User: The target is a RidA family protein from Microbacteriaceae, possibly just one domain of it, and the binder is an 87-residue minibinder.

Target sequence: MTTRATLVPQPKGPYATTRRVGDVLYLSGQGSIDVATGDAVLDDIGAQTRRTLENVEALLASEGFALEDLAQIVCFLTDMDEWPAMNEAYAAYLSDRAHPVRTAVEVSRLPFGISVEMSCIAHRPAARG

Starting binder: GEAEILVFFDKDGNLVYKAGGDYLNEDDEDLLEIIKIALKAAKASKKDSIVFPVQEEDGNLLEVEYKKDKNGDVAIRIKLLKKKKSQ

Predicted complex (target, then binder):
């Protein structure tokens, strides 16, 4: 993909990918899905985390939001031992652009065999924009 | 309508057929790149059919669909869903 276009994630089931209520945007749980192929990226946790955040950013952009608008992220991991590597990729991706509150929990399984999923809420103040 | 194209490739990646409206011209680098991405994805995907939106930087929103048959031939449809806003 060139810098001139962004592929937008689609739902994998009977739900909306985003729901906007006033200044608040709710995102469906995002994983490491390649948008164009529809297949899960099942590489290491760092690669999955980067792809997951790319998908989150694309959904935000499709609604006129940006990473800086992220208010809350809940991270679901299938293996908490991978938390340090996930956290490294997460920190590198968000850098100084976003500082949402965050919770991380271990779960038994996630859809499509992925190792990480993120549930996000964003809030866009009227002054930005 | 005229804001839609259909492109067919055979299993070897050769362009077989192209039809579409005036929105889509052969010099549009973004459109050609989107077609290339869709064709590559169709060949790599485990799925026979995928639909996804593409948000262009100029504000246009496109719908891209590809379908792959048992022979490996690929049909790609690109439809303009929303034009960029005047401003």
């Amino acid at each position: 993909m060139t810098t001139r276009a962004t592929l937008v994630p689609q739902p994998k089931g009977p739900y909306a990918t985003t729901r906007r209520v006033g200044d608040v945007l709710y995102l469906s749980g995002q994983g490491s899905i390649d948008v164009a192929t529809g297949d899960a990226v099942l590489d290491d946790i760092g690669a999955q985390t980067r792809r997951t955040l790319e998908n989150v950013e694309a959904l935000l952009a499709s609604e006129g939001f940006a990473l800086e608008d992220l208010a809350q992220i809940v991270c679901f991991l299938t293996d908490m031992d991978e938390w340090p590597a996930m956290n490294e990729a997460y920190a590198a991706y968000l850098s100084d652009r976003a500082h949402p509150v965050r919770t991380a929990v271990e779960v038994s399984r996630l859809p499509f065999g992925i190792s990480v999923e993120m549930s996000c809420i964003a809030h866009r103040p009227a002054a930005r924009g | 309508g005229e804001a839609e194209i259909l492109v067919f490739f055979d299993k070897d990646g050769n362009l077989v057929y192209k039809a579409g409206g005036d929105y889509l011209n052969e010099d549009d680098e973004d459109l050609l790149e989107i077609i290339k991405i869709a064709l590559k994805a169709a060949k790599a995907s485990k799925k026979d059919s995928i639909v996804f939106p593409v948000q262009e930087e100029d504000g246009n929103l496109l719908e891209v669909e590809y379908k792959k048959d048992k022979n490996g031939d690929v049909a790609i449809r690109i439809k303009l869903l929303k034009k960029k806003k005047s401003q």

Where does the binder sit?

Model: Every structure and binding outcome here comes from computation, not from experiment. The binder's third strand runs alongside the target's strand at Thr6 to Val8, pairing through backbone hydrogen bonds. Binder Phe52 rests against target Leu7, Val35 and Ala36, while the binder's first helix and the loop at Ser45 to Lys47 meet the target's loop from Ala36 to Asp39.

User: Is the design with binder swaps Ile50Asn and Pro53Asn predicted to lose affinity?

Model: No, it gains a great deal of predicted affinity and becomes the running best. On the third strand, Ile50 only leans on target Thr37, whereas Asn50 adds hydrogen bonds to target Lys12 and the backbone of Val35 and Ala36. Asn53 keeps proline's backbone bond to target Val8 and adds a hydrogen bond to Gln10, as does binder Glu63. Binder Lys47 loses its salt bridge to target Asp39 but escapes the like charge of Lys12. Amides seem to suit these polar partners, though neither swap can take sole credit.

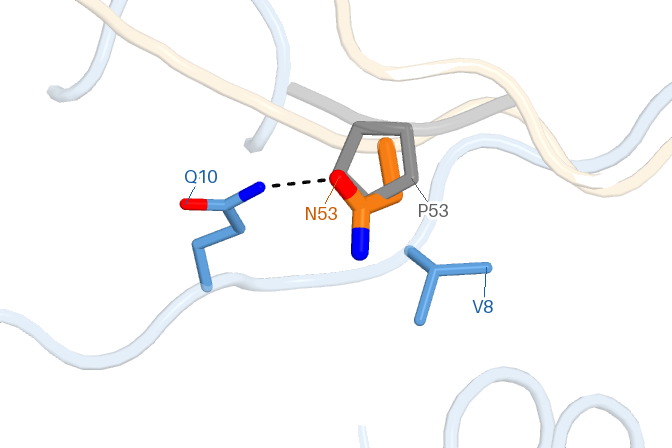
Pro53Asn beside target Val8 and Gln10, with the old side chain gray, the new one orange and target residues blue. These views use one predicted model apiece and draw its polar contacts as dashes; a bond that most other predictions lack is treated as absent in the text.

User: Describe the change in predicted affinity from Glu63Pro.

Model: It falls. Glu63, on the binder's fourth strand, hydrogen-bonds to target Gln10, which proline hardly reaches. Contacts gained elsewhere do not compensate, and proline, lacking a backbone NH, may also disturb the strand.

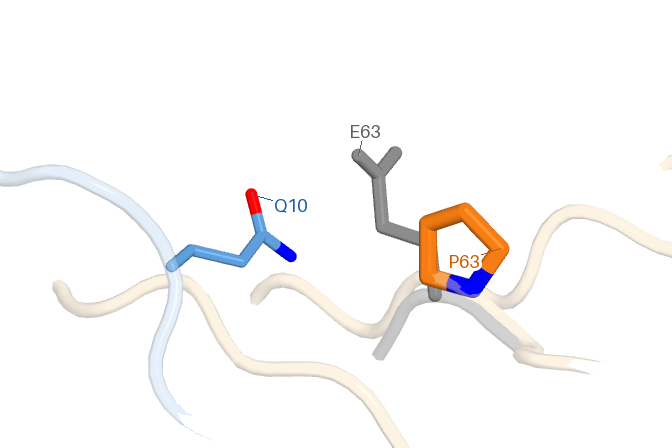
Glu63Pro with target Gln10.

User: After Ser45Arg, Asn50Ile and Glu56Phe, is binding expected to be more or less avid?

Model: Much less avid, it seems, and no reliable complex is modelled. The swaps remove Ser45's hydrogen bond to the target's Thr37 backbone and Asn50's polar network; Glu56 has little contact to lose. Arginine may be too large there, but the effects cannot be separated.

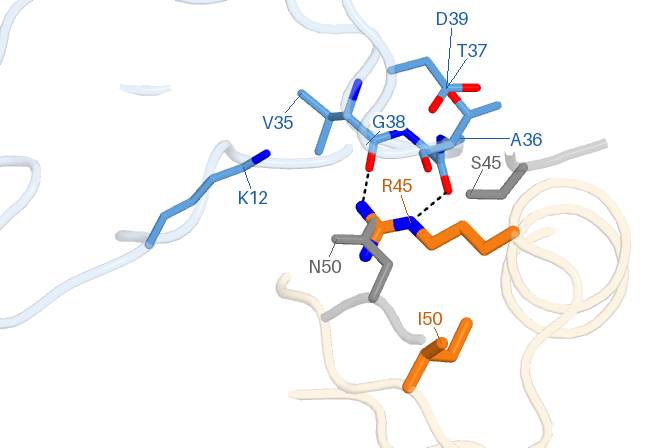
Ser45Arg and Asn50Ile with target Lys12 and Val35 to Asp39.

User: Hypothetically, would Ala3Pro make binding worse or better?

Model: Neither, by the prediction. This loop position near the binder's N-terminus has no lasting contact with the target as either residue, and alanine stays.

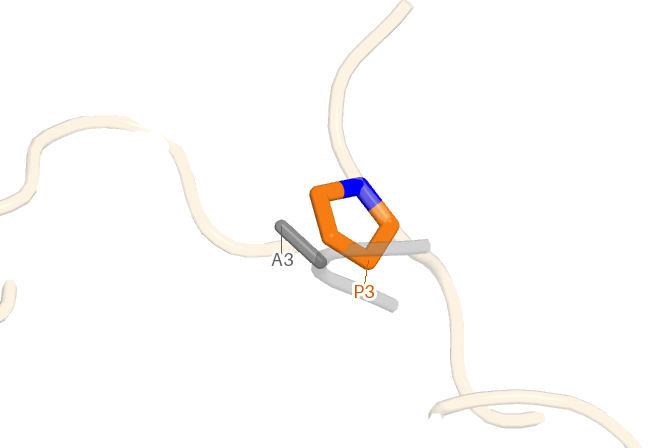
Ala3Pro, with no target residue close enough to draw.

User: Can Ala41Phe, Lys47Leu and Asn50Leu be regarded as beneficial?

Model: No, they are predicted to be severely detrimental, leaving no dependable binding position. In the running best, helix residue Ala41 fits against target Ala36 and Thr37, and Lys47 against Gly38. Phenylalanine may crowd that fit, and leucine cannot make Asn50's side-chain hydrogen bonds.

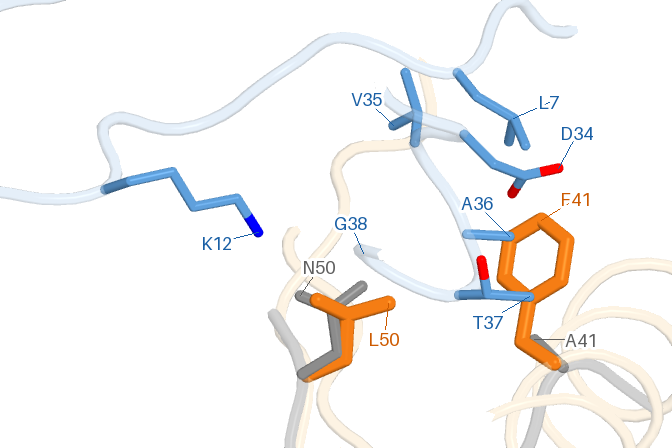
Asn50Leu and Ala41Phe laid onto the earlier design's pose, near target Lys12 and Val35 to Gly38.

User: Does the Asn53Tyr design lose predicted affinity?

Model: Yes, it does. Tyrosine keeps the backbone bond to target Val8 and still lies against Gln10, but no longer hydrogen-bonds to it. Binder Val51 also loses Gln10, and Asn50 loses target Lys12. The ring probably unsettles a polar cluster that the small amide fits.

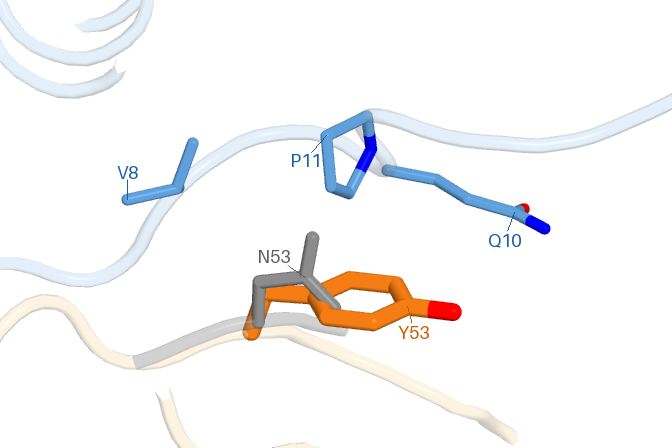
Asn53Tyr with target Val8, Gln10 and Pro11.

User: How does predicted affinity change with Phe52Val?

Model: It falls steeply, and no convincing complex remains. Phe52 spans target Leu7, Val35 and Ala36, linking the target's strand and loop. Valine is also hydrophobic but presumably too short to cover that patch. As a lone swap, it shows how much depends on this position.

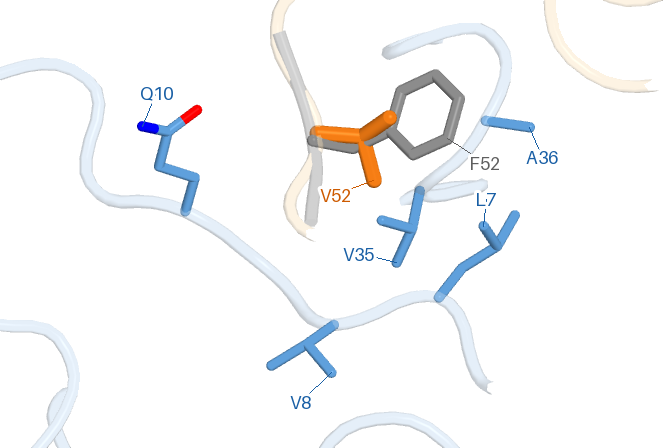
Phe52Val with target Leu7, Val35 and Ala36.

User: With Val54Ile and Glu56Lys, is modelled binding more or less avid?

Model: Apparently neither, so the running best stands. Valine and isoleucine alike only graze target Ala5 to Leu7. Glu56 skims target Arg4 and Ala5, while Lys56 reaches Thr3, to no evident advantage.

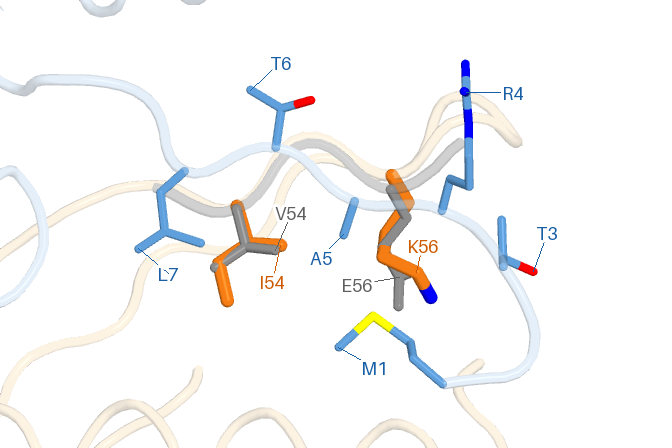
Val54Ile and Glu56Lys with target Thr3 to Leu7.

User: Would Ala41Leu, Asn53Ser and Tyr66Thr make binding worse or better?

Model: Far worse, the prediction says, with no trustworthy placement on the target. Leucine adds bulk beside target Ala36 and Thr37, while threonine is probably too short for the hydrogen bonds that Tyr66 makes to their backbone from the fourth strand. Serine may likewise miss target Gln10. Any of these could be responsible.

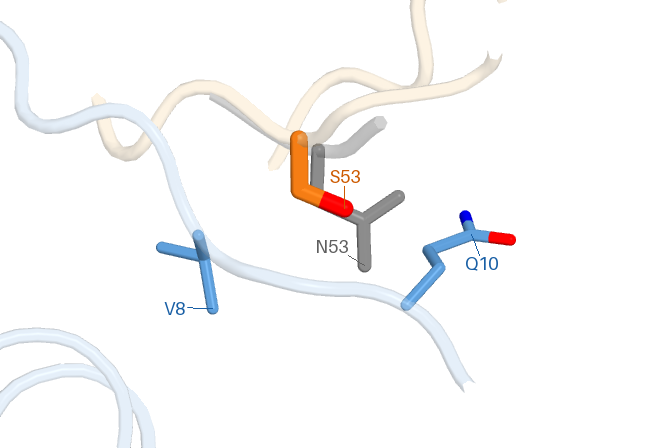
Asn53Ser laid onto the earlier design's pose, with target Val8 and Gln10.

User: Can Gln55Leu be considered helpful for engaging the target?

Model: Yes, it is predicted to be beneficial, and this design becomes the running best. The backbone bond to target Thr6 needs no particular side chain, and it survives. Leucine additionally nestles against Ala61 on a target helix, a nonpolar contact that likely explains the gain.

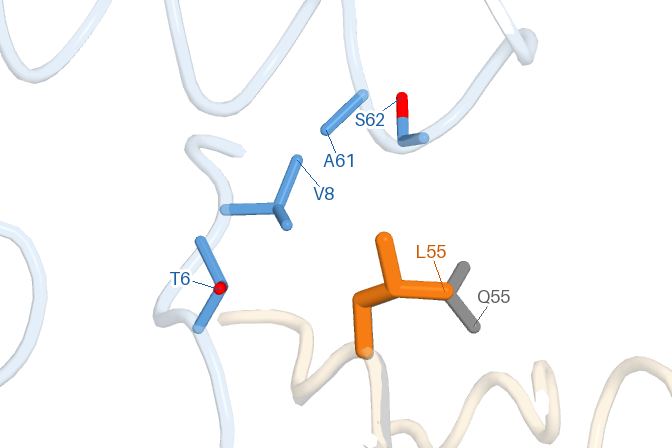
Gln55Leu with target Thr6, Val8, Ala61 and Ser62.

User: Is the Asn50Asp design expected to lose affinity?

Model: Yes, the predicted loss is large. Aspartate forms a salt bridge with target Lys12 but gives up the hydrogen bonds to the Val35 and Ala36 backbone and the contact with Thr37. The shapes are nearly identical, so charge is the likely problem: a carboxylate is costly to bury and ill-suited to backbone carbonyls.

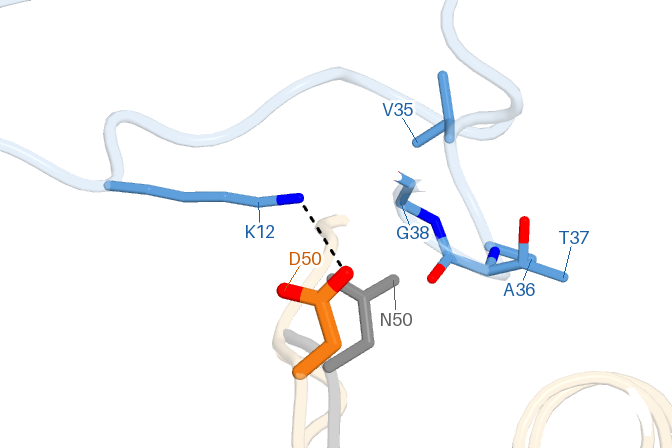
Asn50Asp with target Lys12 and Val35 to Gly38.

User: Describe the predicted effect of Asn50Tyr, Val54Ile and Glu57Gln.

Model: Predicted affinity falls sharply. Tyr50 lies across target Ala36 to Gly38 without asparagine's hydrogen bonds. Gln57, in a binder loop, still touches target Arg4 but loses the salt bridge, and position 54 stays against Ala5. Binder Val51 and Glu63 also lose target Gln10. The bulky ring may displace the strand, though it is not tested alone.

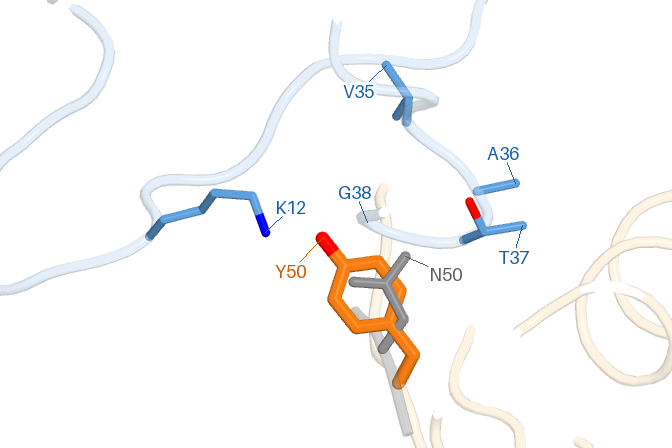
Asn50Tyr with target Lys12 and Val35 to Gly38.

User: After Glu33Thr, Lys46Asn and Val54Leu, is binding expected to be more or less avid?

Model: Much less avid, it seems. Thr33, in the binder's helix, largely loses glutamate's contact with target Thr3. Asn46 keeps the backbone bond to target Asp39 but no longer rests against it, and Leu54 adds target Leu7 to its contact with Ala5. These modest changes do not explain so large a drop.

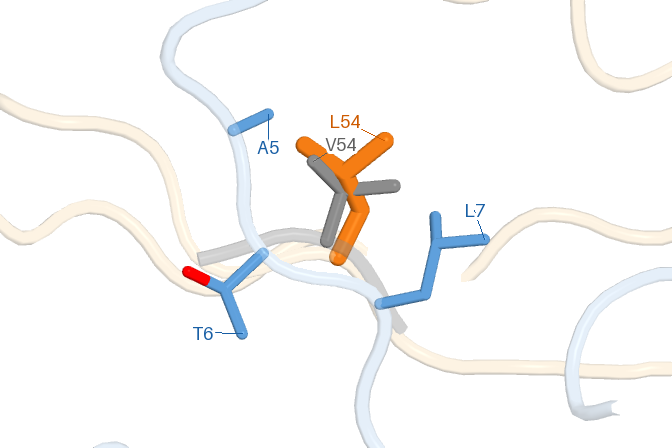
Val54Leu with target Ala5, Thr6 and Leu7.

User: Hypothetically, would Val51Lys, Tyr66Trp and Lys82Arg make binding worse or better?

Model: Better in the prediction, and all three carry into the new running best. Lys51 lies against target Gln10 as valine does. Trp66 keeps the hydrogen bond to the target's Ala36 backbone and trades the one to Thr37 for packing. On the fifth strand, Arg82 bonds to the target's Ser62 backbone, where lysine has no stable contact. Binder Ser45 also gains a hydrogen bond to target Asp39. The broader ring and longer reach may both help, but neither is isolated.

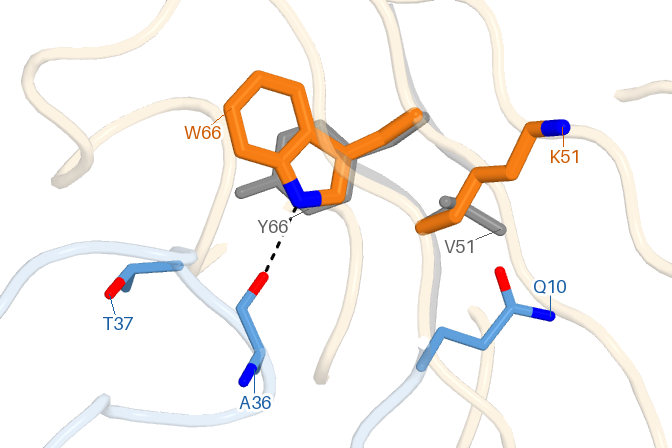
Tyr66Trp and Val51Lys with target Gln10, Ala36 and Thr37.

User: Can Ala44Lys and Glu57Pro be regarded as beneficial?

Model: No, they are predicted to be inconsequential and are not kept. Ala44, in the helix, just brushes target Asp39, whereas lysine reaches Thr37. Pro57 keeps the contact with target Arg4 and adds Ala5. Extra touches at these margins seem to be worth little.

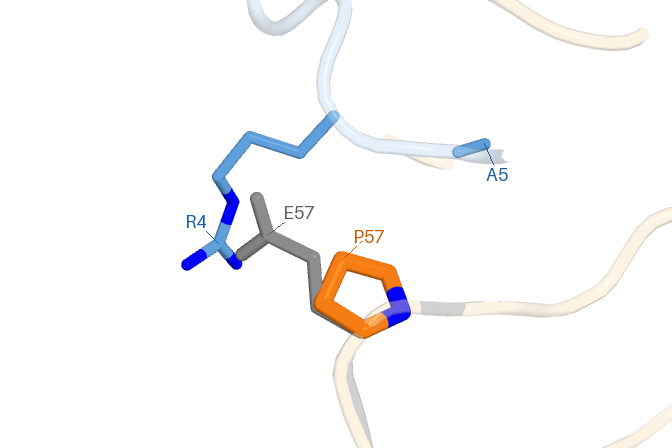
Glu57Pro with target Arg4 and Ala5.

User: Does the design with Lys47Gln and Asn50Val lose predicted affinity?

Model: No, it is about preserved, and the running best stays. Val50 gives up asparagine's hydrogen bonds and only skirts target Val35 to Gly38. Gln47 stays against Gly38 and gains a hydrogen bond to target Asp39, while binder Ser45 loses its own. Glutamine may compensate, or a small neutral residue may simply be tolerated at 50. Either way, asparagine is not indispensable here.

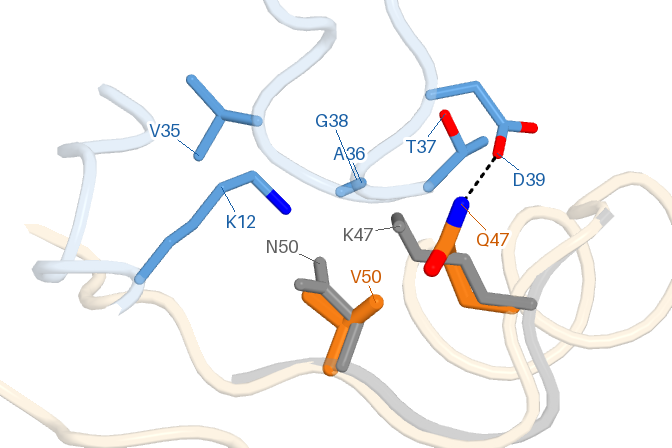
Asn50Val and Lys47Gln with target Lys12 and Val35 to Asp39.

User: What change in predicted affinity follows Lys51Gln, Leu55Phe and Glu63Gly?

Model: It falls. Phe55 keeps its hold on target Thr6 and Ala61 and adds Ser62, but Gln51 loses close contact with target Gln10, and Gly63 loses the hydrogen bond to it. A weaker grip on Gln10 would agree with Glu63Pro, although phenylalanine's own effect is unknown.

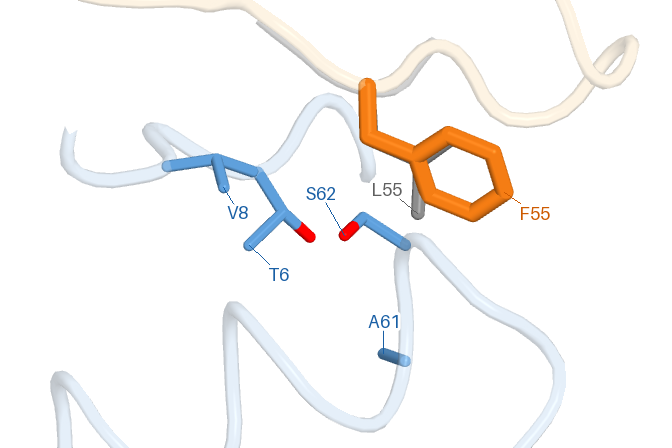
Leu55Phe with target Thr6, Val8, Ala61 and Ser62.

User: After Asn60Ala, is modelled binding more or less avid?

Model: Apparently neither, and asparagine stays. This fourth-strand position makes no consistent target contact before or after. Binder Leu55 picks up target Ser62, with no clear effect.

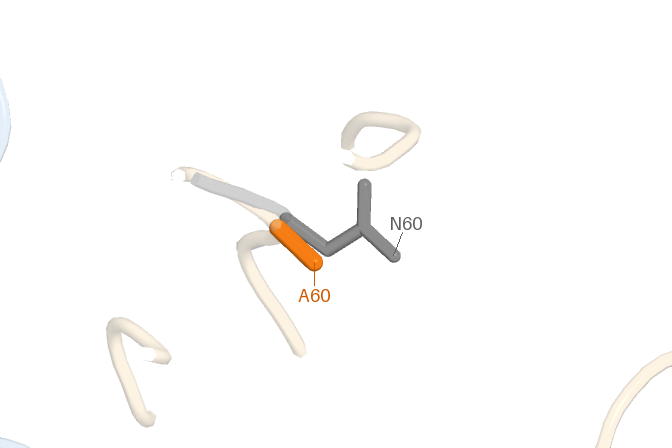
Asn60Ala, with no target residue near enough to show.

User: Would Arg77Ser make binding worse or better?

Model: Neither is predicted, so it is not adopted. Neither side chain engages the target from this spot on the fifth strand, which probably explains why the charge is dispensable.

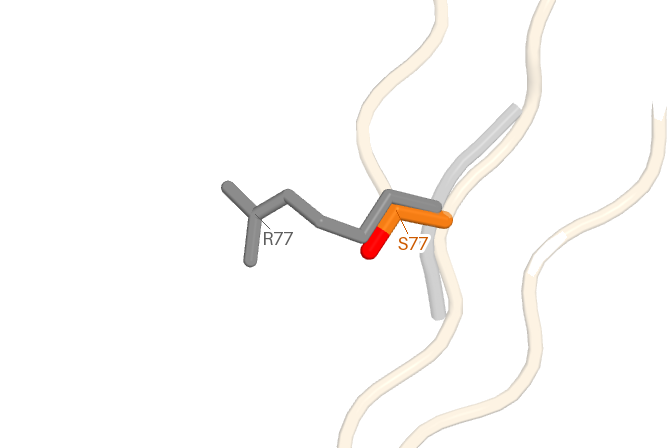
Arg77Ser, with no target residue within drawing range.

User: Which design is best overall?

Model: The one carrying Ile50Asn, Val51Lys, Pro53Asn, Gln55Leu, Tyr66Trp and Lys82Arg. It is predicted to bind far better than the start, with a confidently modelled interface.

Final binder: GEAEILVFFDKDGNLVYKAGGDYLNEDDEDLLEIIKIALKAAKASKKDSNKFNVLEEDGNLLEVEWKKDKNGDVAIRIKLLRKKKSQ

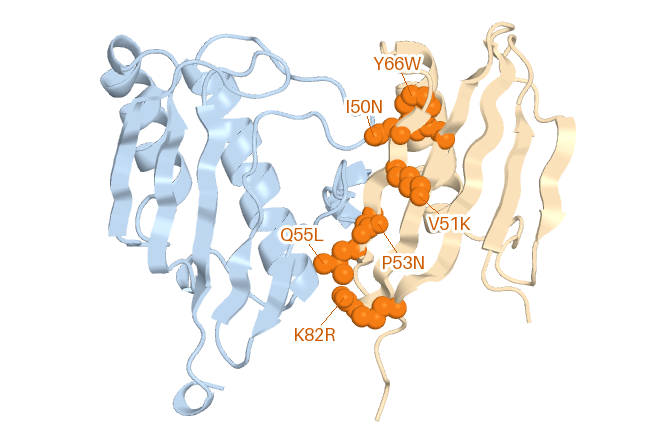
The final complex, target pale blue and binder pale orange, with side chains that differ from the start as orange spheres.

User: What does this target want from a binder?

Model: The predictions favor a strand that pairs with target Thr6 and Val8 through the backbone at binder positions 55 and 53. They favor a large hydrophobic side chain, Phe52, over target Leu7, Val35 and Ala36, and leucine at 55 against target Ala61. Target Gln10 is best served by hydrogen-bonding partners, binder Asn53 and Glu63.

The target's Val35 to Asp39 loop appears to suit small neutral residues: binder Ala41, Ser45 and Asn50, with valine tolerated at 50 alongside Gln47. Binder Trp66 against that loop and Arg82 at target Ser62 are favored as part of a group with Lys51.

The predictions argue against a negative charge at binder position 50, valine at 52, tyrosine at 53 and proline at 63. Bulk at 41, 45 or 50 is also suspect, though it appears only in combined swaps. The swaps at binder positions 3, 60 and 77, which lack target contacts, make little predicted difference.